Side-chain swaps in an antibody Fv designed against a DUF7683 protein

The target is a DUF7683 domain-containing protein from Mycobacteriaceae.

Target sequence: MLSWWLQGFDRTTERLVQETHLPRLTVAAIRAILNVDDDIPVEPFDFDIPNLDAVRALAAYADEPAAIDETLIYQLGCYEAS

Starting Fv, numbered sequentially along each chain: VH: QVQLQQSGPELVRPGASVKMSCKASGYTFGKEEMHWVKQRPGQALEWIGMIVIEWGYATLNQKFRGKATLNVDKSSNTAYMQLSSLTSEDSAVYYCARYFLLRLYWGQGTTLTVSS VL: DIQMTQSPASLSASVGETVTITCRASENINKFLTWYQQKQGKSPQLLVYNANILAEGVPSRFSGSGSGTQFSLKINSLQPEDFGGYFCQHKSPSYVTFGGGTKLEVK

The two are predicted to dock like this:
Amino acid sequence: MLSWWLQGFDRTTERLVQETHLPRLTVAAIRAILNVDDDIPVEPFDFDIPNLDAVRALAAYADEPAAIDETLIYQLGCYEAS
Amino acid sequence: QVQLQQSGPELVRPGASVKMSCKASGYTFGKEEMHWVKQRPGQALEWIGMIVIEWGYATLNQKFRGKATLNVDKSSNTAYMQLSSLTSEDSAVYYCARYFLLRLYWGQGTTLTVSS
Amino acid sequence: DIQMTQSPASLSASVGETVTITCRASENINKFLTWYQQKQGKSPQLLVYNANILAEGVPSRFSGSGSGTQFSLKINSLQPEDFGGYFCQHKSPSYVTFGGGTKLEVK
């Protein structure tokens, strides 16, 4: 089962330090927020998130409020739930 | 972080095909985008395409459709590129590069010489 | 597709001078621009990513700036080892675009 995650990485160590599950995120919302063309599948990619407004827009699809750390590099990815 | 080891130099005749490899090792996370780049002597870099190792999904620059084919062996974390119908215009250094966190991490390059 | 226009294509300067290389994107790319140095016969080496973040081990005389469509790499007080090739890179989800490169030569 695939699920969407907002992932924050430490820019110095390059390690994942923050994960937020986005259970309500839809493909349509991803394409709108990240400007992804319709002919590109979304599931194979880890998307770089261009600005904090986009991070906040995606985080709104979490069940609980996520703290946004401006020092991190954020990506959106689709992964198999374990 | 990630380390990339490319296959050795190739000397081939026109009309042949060649397959080169790029093995990734070290820390890896996520979908692992492996990119391929061409550089002819004294010229700018040209993006050939990319393959997502975890999914086997590939996209190519339109210029290289019919010329390049990208594949992956996920079990060995190795990406492959095959170039077909070789001409002297294909003589170049070919780099693999892993994309992670807004930047590319480059392999050492594979030199291809197409000569009669 | 987004196009990257890099200038100048070649540049002559003396040790100790300050130089600036520019890249222009055909549309807004936020801060998704990266600078590399490439010595002849070598793989590209990362200098600056996310427009202005200096890579580990890169001397502080290098700096990047810009956002949106206009970006610059500045090299203060050139050293002999700074002569060589420079290029910018942008990545969209489905492709990568490189600038045409700048050859920095000793005057």
């Amino acid at each position: 089962m695939l699920s969407w995650w907002l992932q924050g990485f430490d820019r110095t160590t390059e390690r994942l330090v923050q994960e937020t599950h986005l259970p309500r995120l839809t493909v349509a919302a991803i394409r709108a927020i990240l400007n992804v063309d319709d002919d590109i599948p979304v599931e194979p990619f880890d998307f770089d998130i261009p600005n904090l407004d986009a991070v906040r827009a995606l985080a709104a699809y979490a069940d609980e409020p996520a703290a946004i750390d401006e020092t991190l590099i954020y990506q959106l990815g689709c992964y198999e739930a374990s | 972080q990630v380390q990339l080891q490319q296959s050795g130099p190739e000397l081939v005749r026109p009309g042949a095909s060649v397959k080169m490899s790029c093995k990734a090792s070290g820390y890896t996370f996520g979908k692992e985008e492996m990119h391929w780049v061409k550089q002819r002597p004294g010229q700018a870099l040209e993006w050939i395409g990319m393959i997502v190792i975890e999914w086997g999904y590939a996209t190519l620059n339109q210029k290289f459709r019919g010329k390049a084919t990208l594949n992956v062996d996920k079990s060995s974390n190795t990406a492959y590129m095959q170039l077909s119908s070789l001409t002297s215009e294909d003589s170049a250094v070919y780099y693999c590069a892993r994309y992670f966190l807004l930047r590319l991490y480059w392999g050492q390059g594979t030199t291809l010489t197409v000569s009669s | 597709d987004i196009q990257m226009t890099q200038s100048p294509a070649s540049l002559s300067a003396s040790v100790g001078e300050t130089v600036t290389i520019t890249c222009r994107a055909s549309e807004n790319i936020n801060k998704f621009l990266t600078w590399y140095q490439q010595k002849q016969g070598k793989s590209p080496q990362l200098l600056v990513y996310n427009a202005n973040i200096l890579a580990e081990g890169v001397p502080s005389r290098f700096s990047g700036s810009g956002s949106g469509t206009q970006f610059s790499l500045k090299i203060n007080s050139l050293q002999p080892e700074d002569f060589g090739g420079y290029f910018c890179q942008h990545k969209s989800p489905s492709y990568v675009t490189f600038g045409g490169g700048t050859k920095l030569e000793v005057k």

All structures and effects described here are computed predictions, and none has been confirmed by experiment.

1. Heavy-chain F100→I + L102→F is predicted to weaken binding greatly. In CDR-H3, F100 rests against target F9, whereas isoleucine finds no stable partner. F102 keeps the leucine's contacts with target D48 and I73 and adds a backbone hydrogen bond to D48. The lost aromatic pairing is a plausible cause, although the swaps are not separated. The starting Fv remains the working design.

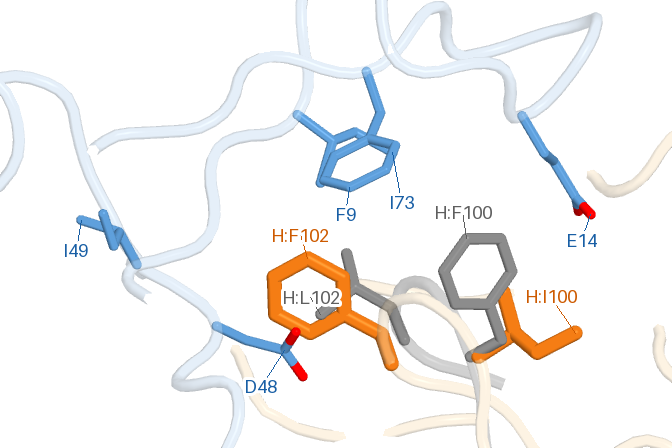
Heavy-chain F100→I + L102→F, with old side chains in gray, new ones in orange, and target F9, E14, D48, I49 and I73 in blue. In every panel, a dashed line is a polar contact in that particular model; the description keeps to bonds found in a majority of the models.

2. Heavy-chain L104→F + light-chain S94→G ranks higher and becomes the working design. Neither residue at heavy-chain 104 holds a steady contact with the target. In CDR-L3, serine grazes target I40 and glycine grazes target F45. Light-chain P93 replaces heavy-chain M50 against F45, and light-chain Y49 loses its hydrogen bond to the target R11 backbone. The benefit may be indirect, through loop shape, and cannot be assigned to either swap.

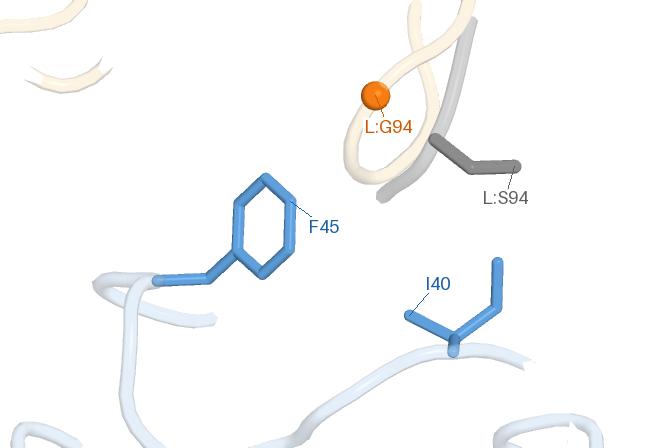
Light-chain S94→G beside target I40 and F45.

3. Heavy-chain R103→Q is predicted to be tolerated, with no clear change in rank, and is not carried forward. This CDR-H3 arginine forms a salt bridge with target E14 and a hydrogen bond to the target R11 backbone, while glutamine only brushes E14. The charge pair therefore seems dispensable when a flexible polar side chain takes over.

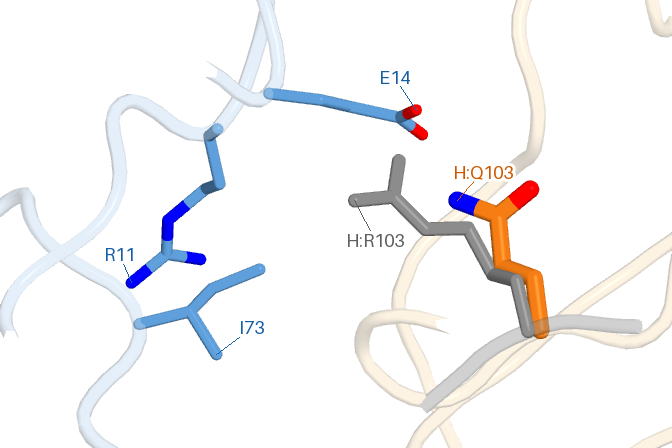
Heavy-chain R103→Q near target R11, E14 and I73.

4. For heavy-chain Y57→H, the predicted effect is negative. Either ring at this CDR-H2 position lies against target P41, P44 and F45, but heavy-chain K31 loses its hydrogen bonds to the backbone of target E43 and F45. The smaller, more polar histidine may cover this hydrophobic loop less well.

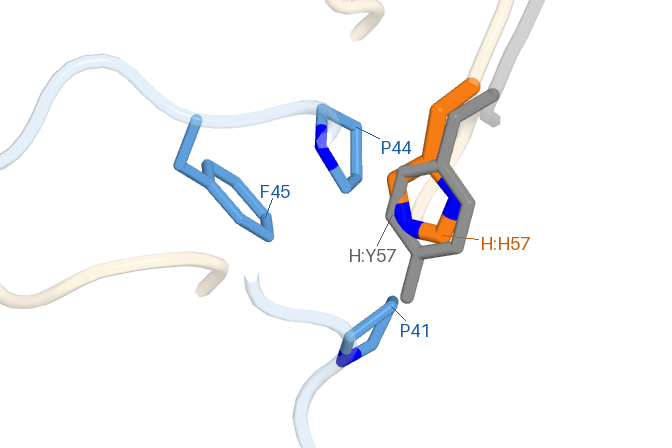
Heavy-chain Y57→H against target P41, P44 and F45.

5. The variant heavy-chain Y57→F + light-chain G94→E ranks lower than the working design. Phenylalanine preserves the packing with target P41, P44 and F45, glutamate reaches target I40, and heavy-chain M50 returns to F45. These contacts do not explain the decline, which could reflect the missing hydroxyl, the loss of glycine or the added charge.

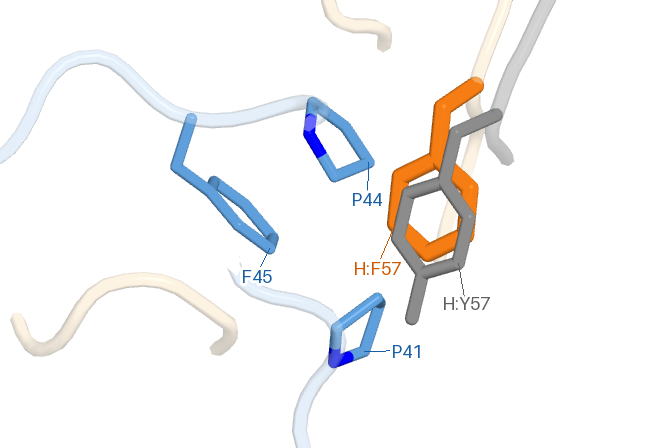
Heavy-chain Y57→F with target P41, P44 and F45.

6. With heavy-chain L101→D, the Fv is less likely to bind, by the model. The CDR-H3 leucine sits among target F9, E14, I73 and Q75. Aspartate keeps I73, forms a salt bridge with target R11 and bonds through its backbone to target D48, as the binder shifts and heavy-chain K31 changes partners. New polar contacts apparently fail to repay the lost hydrophobic packing.

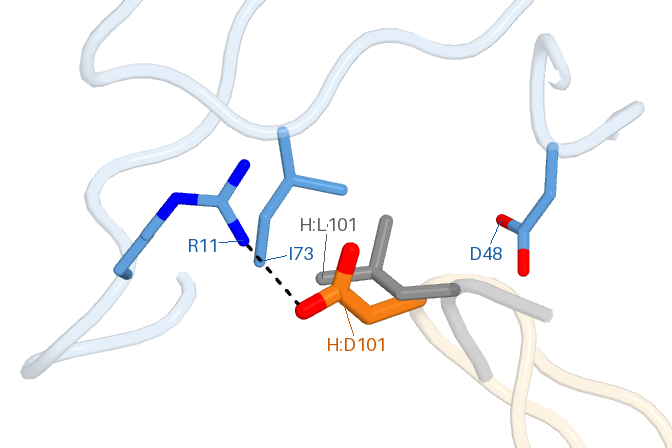
Heavy-chain L101→D near target R11, D48 and I73, with the old binder laid onto the new pose.

7. Heavy-chain R103→Y is predicted to weaken binding. Tyrosine hydrogen-bonds to target E14 but gives up the salt bridge and the bond to the target R11 backbone, and heavy-chain F100 loses contact with E14. Since glutamine sheds the arginine's bonds without penalty, the rigid, bulky ring is the likelier problem.

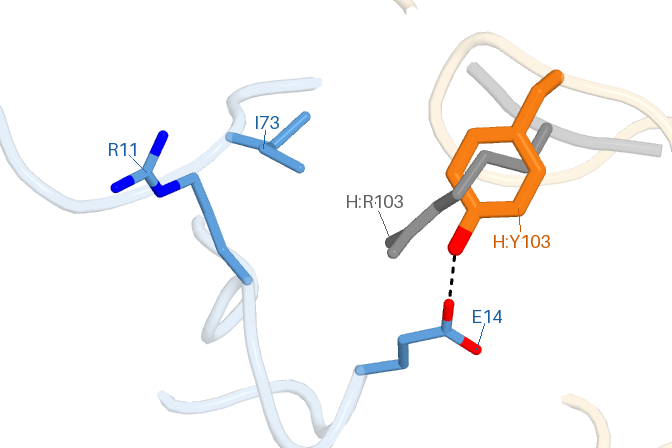
Heavy-chain R103→Y beside target R11, E14 and I73.

8. Heavy-chain R103→D + Y105→R is predicted to be damaging. Aspartate merely skims target R11, and the new CDR-H3 arginine does not replace the tyrosine's hydrogen bond to target E14. Heavy-chain R98 picks up a salt bridge with E14, but some packing against target P44, F45 and P50 is lost elsewhere. An acid near E14 may be unfavorable, though this variant does not isolate it.

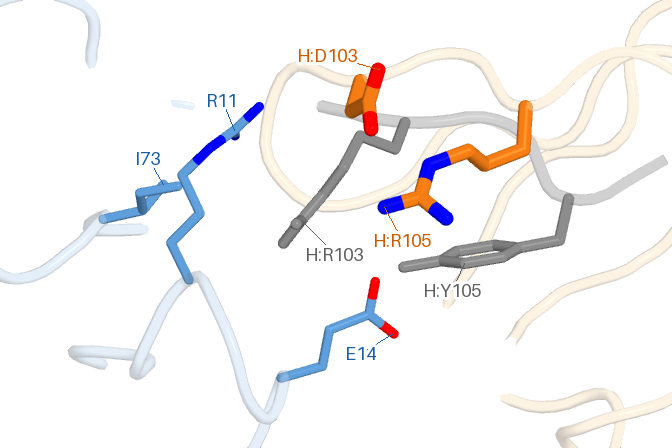
Heavy-chain R103→D + Y105→R with target R11, E14 and I73.

9. Heavy-chain V52→I is predicted to strengthen binding and joins the working design. This CDR-H2 valine contacts target P44, while isoleucine, one carbon larger, spans both P44 and F45. Heavy-chain F29 also gains contact with target R15. The extra carbon probably fills space against the hydrophobic loop while preserving the branched shape.

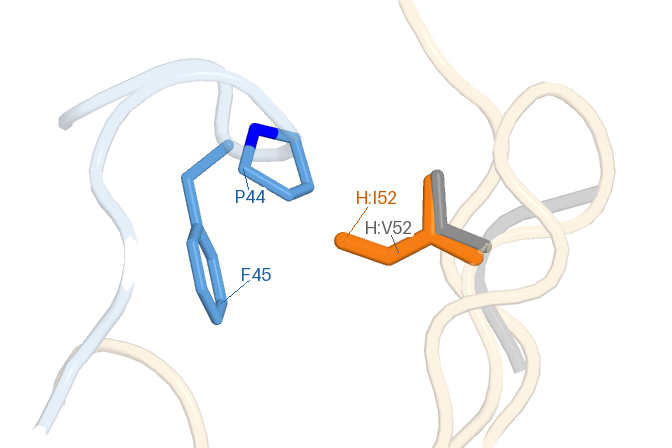
Heavy-chain V52→I against target P44 and F45.

10. For heavy-chain F29→I + L101→I, the predicted effect is positive, and both swaps are kept. In CDR-H1, I29 gives up the phenylalanine's packing with target F9, R15 and L16, while I101 retains the leucine's partners. Heavy-chain E33 now meets target F45 and light-chain E56 hydrogen-bonds to target T12, although heavy-chain K31 lets go of target E43, P44 and F45. The gain may come from this redistribution, with neither swap separately responsible on the evidence available.

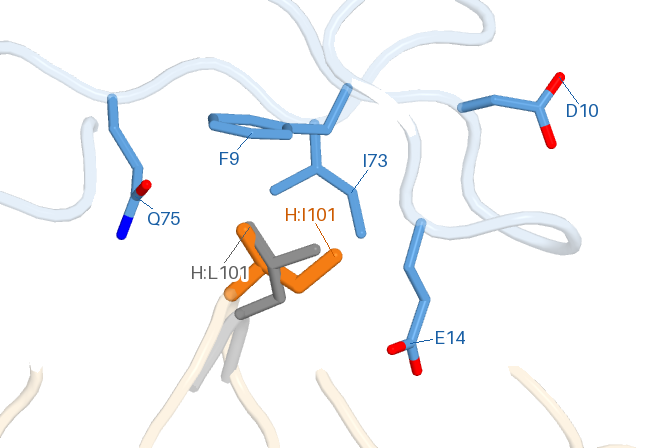
Heavy-chain L101→I among target F9, D10, E14, I73 and Q75.

11. Light-chain F32→I + Y49→G ranks far lower. The CDR-L1 phenylalanine lies across target D48, I49 and P50, of which isoleucine reaches only P50. Glycine removes a framework ring that lightly touches target R11 and I73, and hydrogen bonds from other binder residues to target R11 and T12 disappear. Reduced coverage and poorer support for neighboring loops may both contribute.

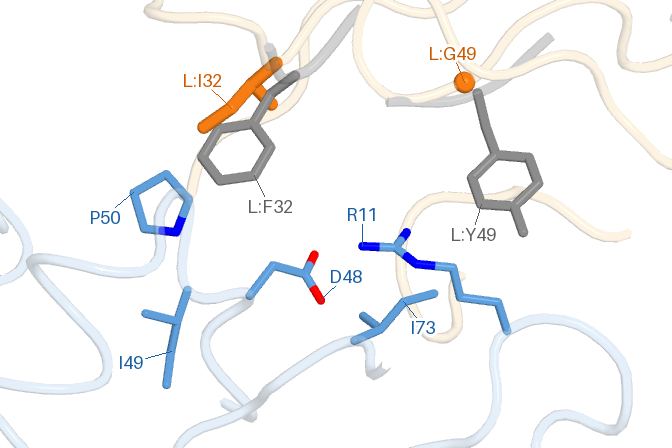
Light-chain F32→I + Y49→G with target R11, D48, I49, P50 and I73.

12. Heavy-chain K31→M + light-chain I53→E is much less likely to bind, by the model. In the working design, the CDR-H1 lysine forms a salt bridge with target D46, bonds to the target C78 backbone and rests against target Y79, while I53 in CDR-L2 contacts target R11. The variant cannot be placed reliably, so its contacts are unknown. Methionine lacks the charged amine behind the lysine's bonds, a plausible cause, but the glutamate may share the blame.

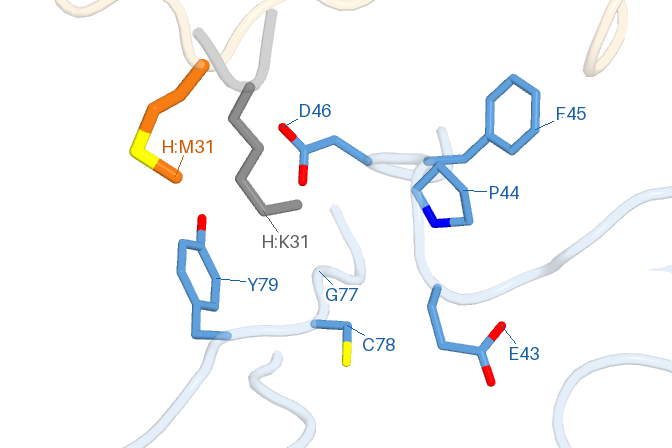
Heavy-chain K31→M near target D46, C78 and Y79, with the variant laid onto the earlier design's pose.

13. Heavy-chain R103→L ranks lower. Leucine makes no lasting contact where arginine engages target R11 and E14, and light-chain E56 loses its bond to target T12. Read alongside the glutamine, tyrosine and aspartate variants, this suggests a preference for a long, flexible, polar side chain.

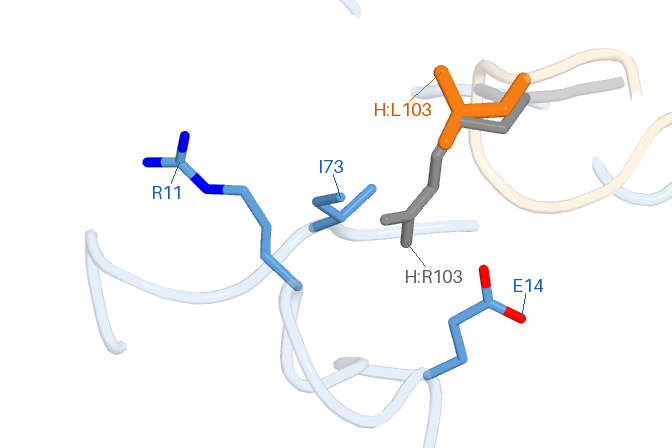
Heavy-chain R103→L near target R11, E14 and I73.

14. Heavy-chain I52→Y + Y57→L is predicted to be severely damaging. Y52 trades packing against target P44 and F45 for a hydrogen bond to target D46, and L57 keeps P44 but releases target P41 and F45. Heavy-chain E33 also leaves F45. Together the swaps appear to uncover the hydrophobic loop, with little compensation from the new bond.

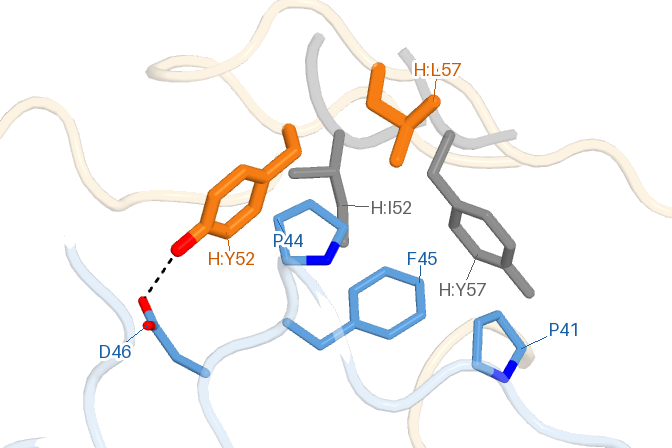
Heavy-chain I52→Y + Y57→L beside target P41, P44, F45 and D46.

15. For heavy-chain Y105→N, the predicted effect is roughly neutral, and the working design keeps tyrosine. Asparagine drops the hydrogen bond to target E14 and finds no other partner, while light-chain E56 loses its bond to target T12. Neither bond seems to contribute much.

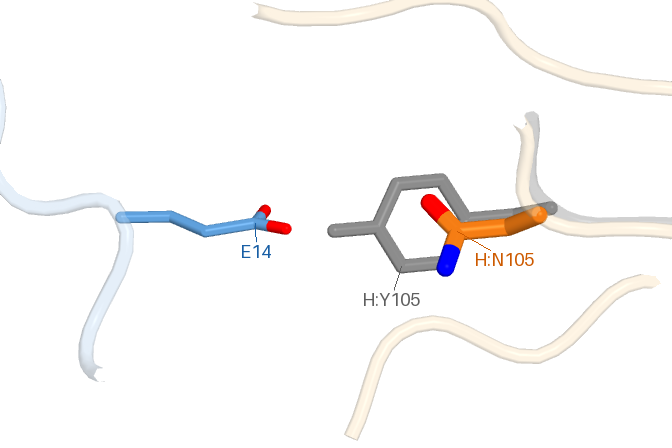
Heavy-chain Y105→N with target E14.

16. Heavy-chain F100→V + I101→Y is predicted to weaken binding sharply. Valine loses target F9, and tyrosine touches F9 but forfeits target E14, I73 and Q75. Farther away, the salt bridge from heavy-chain K31 to target D46 breaks, and heavy-chain Y99 stops packing against target D48. Moving the aromatic ring along CDR-H3 may unseat the loop, though the individual effects are unresolved.

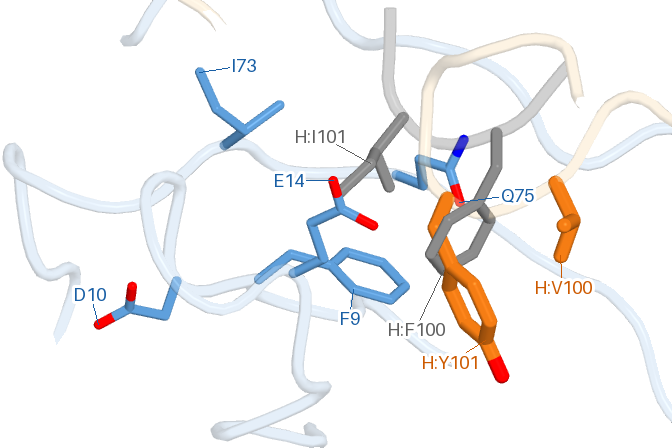
Heavy-chain F100→V + I101→Y among target F9, D10, E14, I73 and Q75.

The best design is variant 10, which ranks far higher than the starting Fv in the predictions. It carries heavy-chain F29→I + V52→I + L101→I + L104→F and light-chain S94→G.

Final sequence: VH: QVQLQQSGPELVRPGASVKMSCKASGYTIGKEEMHWVKQRPGQALEWIGMIIIEWGYATLNQKFRGKATLNVDKSSNTAYMQLSSLTSEDSAVYYCARYFILRFYWGQGTTLTVSS VL: DIQMTQSPASLSASVGETVTITCRASENINKFLTWYQQKQGKSPQLLVYNANILAEGVPSRFSGSGSGTQFSLKINSLQPEDFGGYFCQHKSPGYVTFGGGTKLEVK

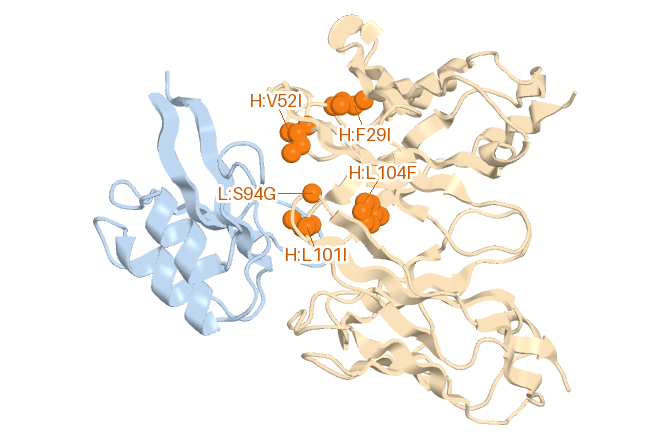
The whole final complex, with the target in pale blue, the binder in pale orange and side chains that differ from the start as orange spheres.

Against this target, the predictions favor close hydrophobic coverage. The target loop bearing P41, P44 and F45 is best served by isoleucine at heavy-chain 52 and tyrosine at 57, alongside W55. The surface around target F9, I73 and Q75 suits a branched aliphatic residue at heavy-chain 101. Paired swaps suggest, less firmly, keeping an aromatic ring at heavy-chain 100 against target F9, another at light-chain 32 across target D48 to P50, and lysine at heavy-chain 31 for target D46 and the C78 backbone. Heavy-chain F104 and light-chain G94 are favored as a pair despite little direct contact.

The bonds to target E14 appear more negotiable: heavy-chain 103 accepts arginine or glutamine, and 105 accepts tyrosine or asparagine. The predictions disfavor leucine or tyrosine at heavy-chain 103, aspartate at 101, histidine at 57, and variants that replace the rings at heavy-chain 57 or 100 or light-chain 32 with aliphatic side chains. At heavy-chain 52 and 101, they favor retaining nonpolar packing over exchanging it for a new hydrogen bond or salt bridge.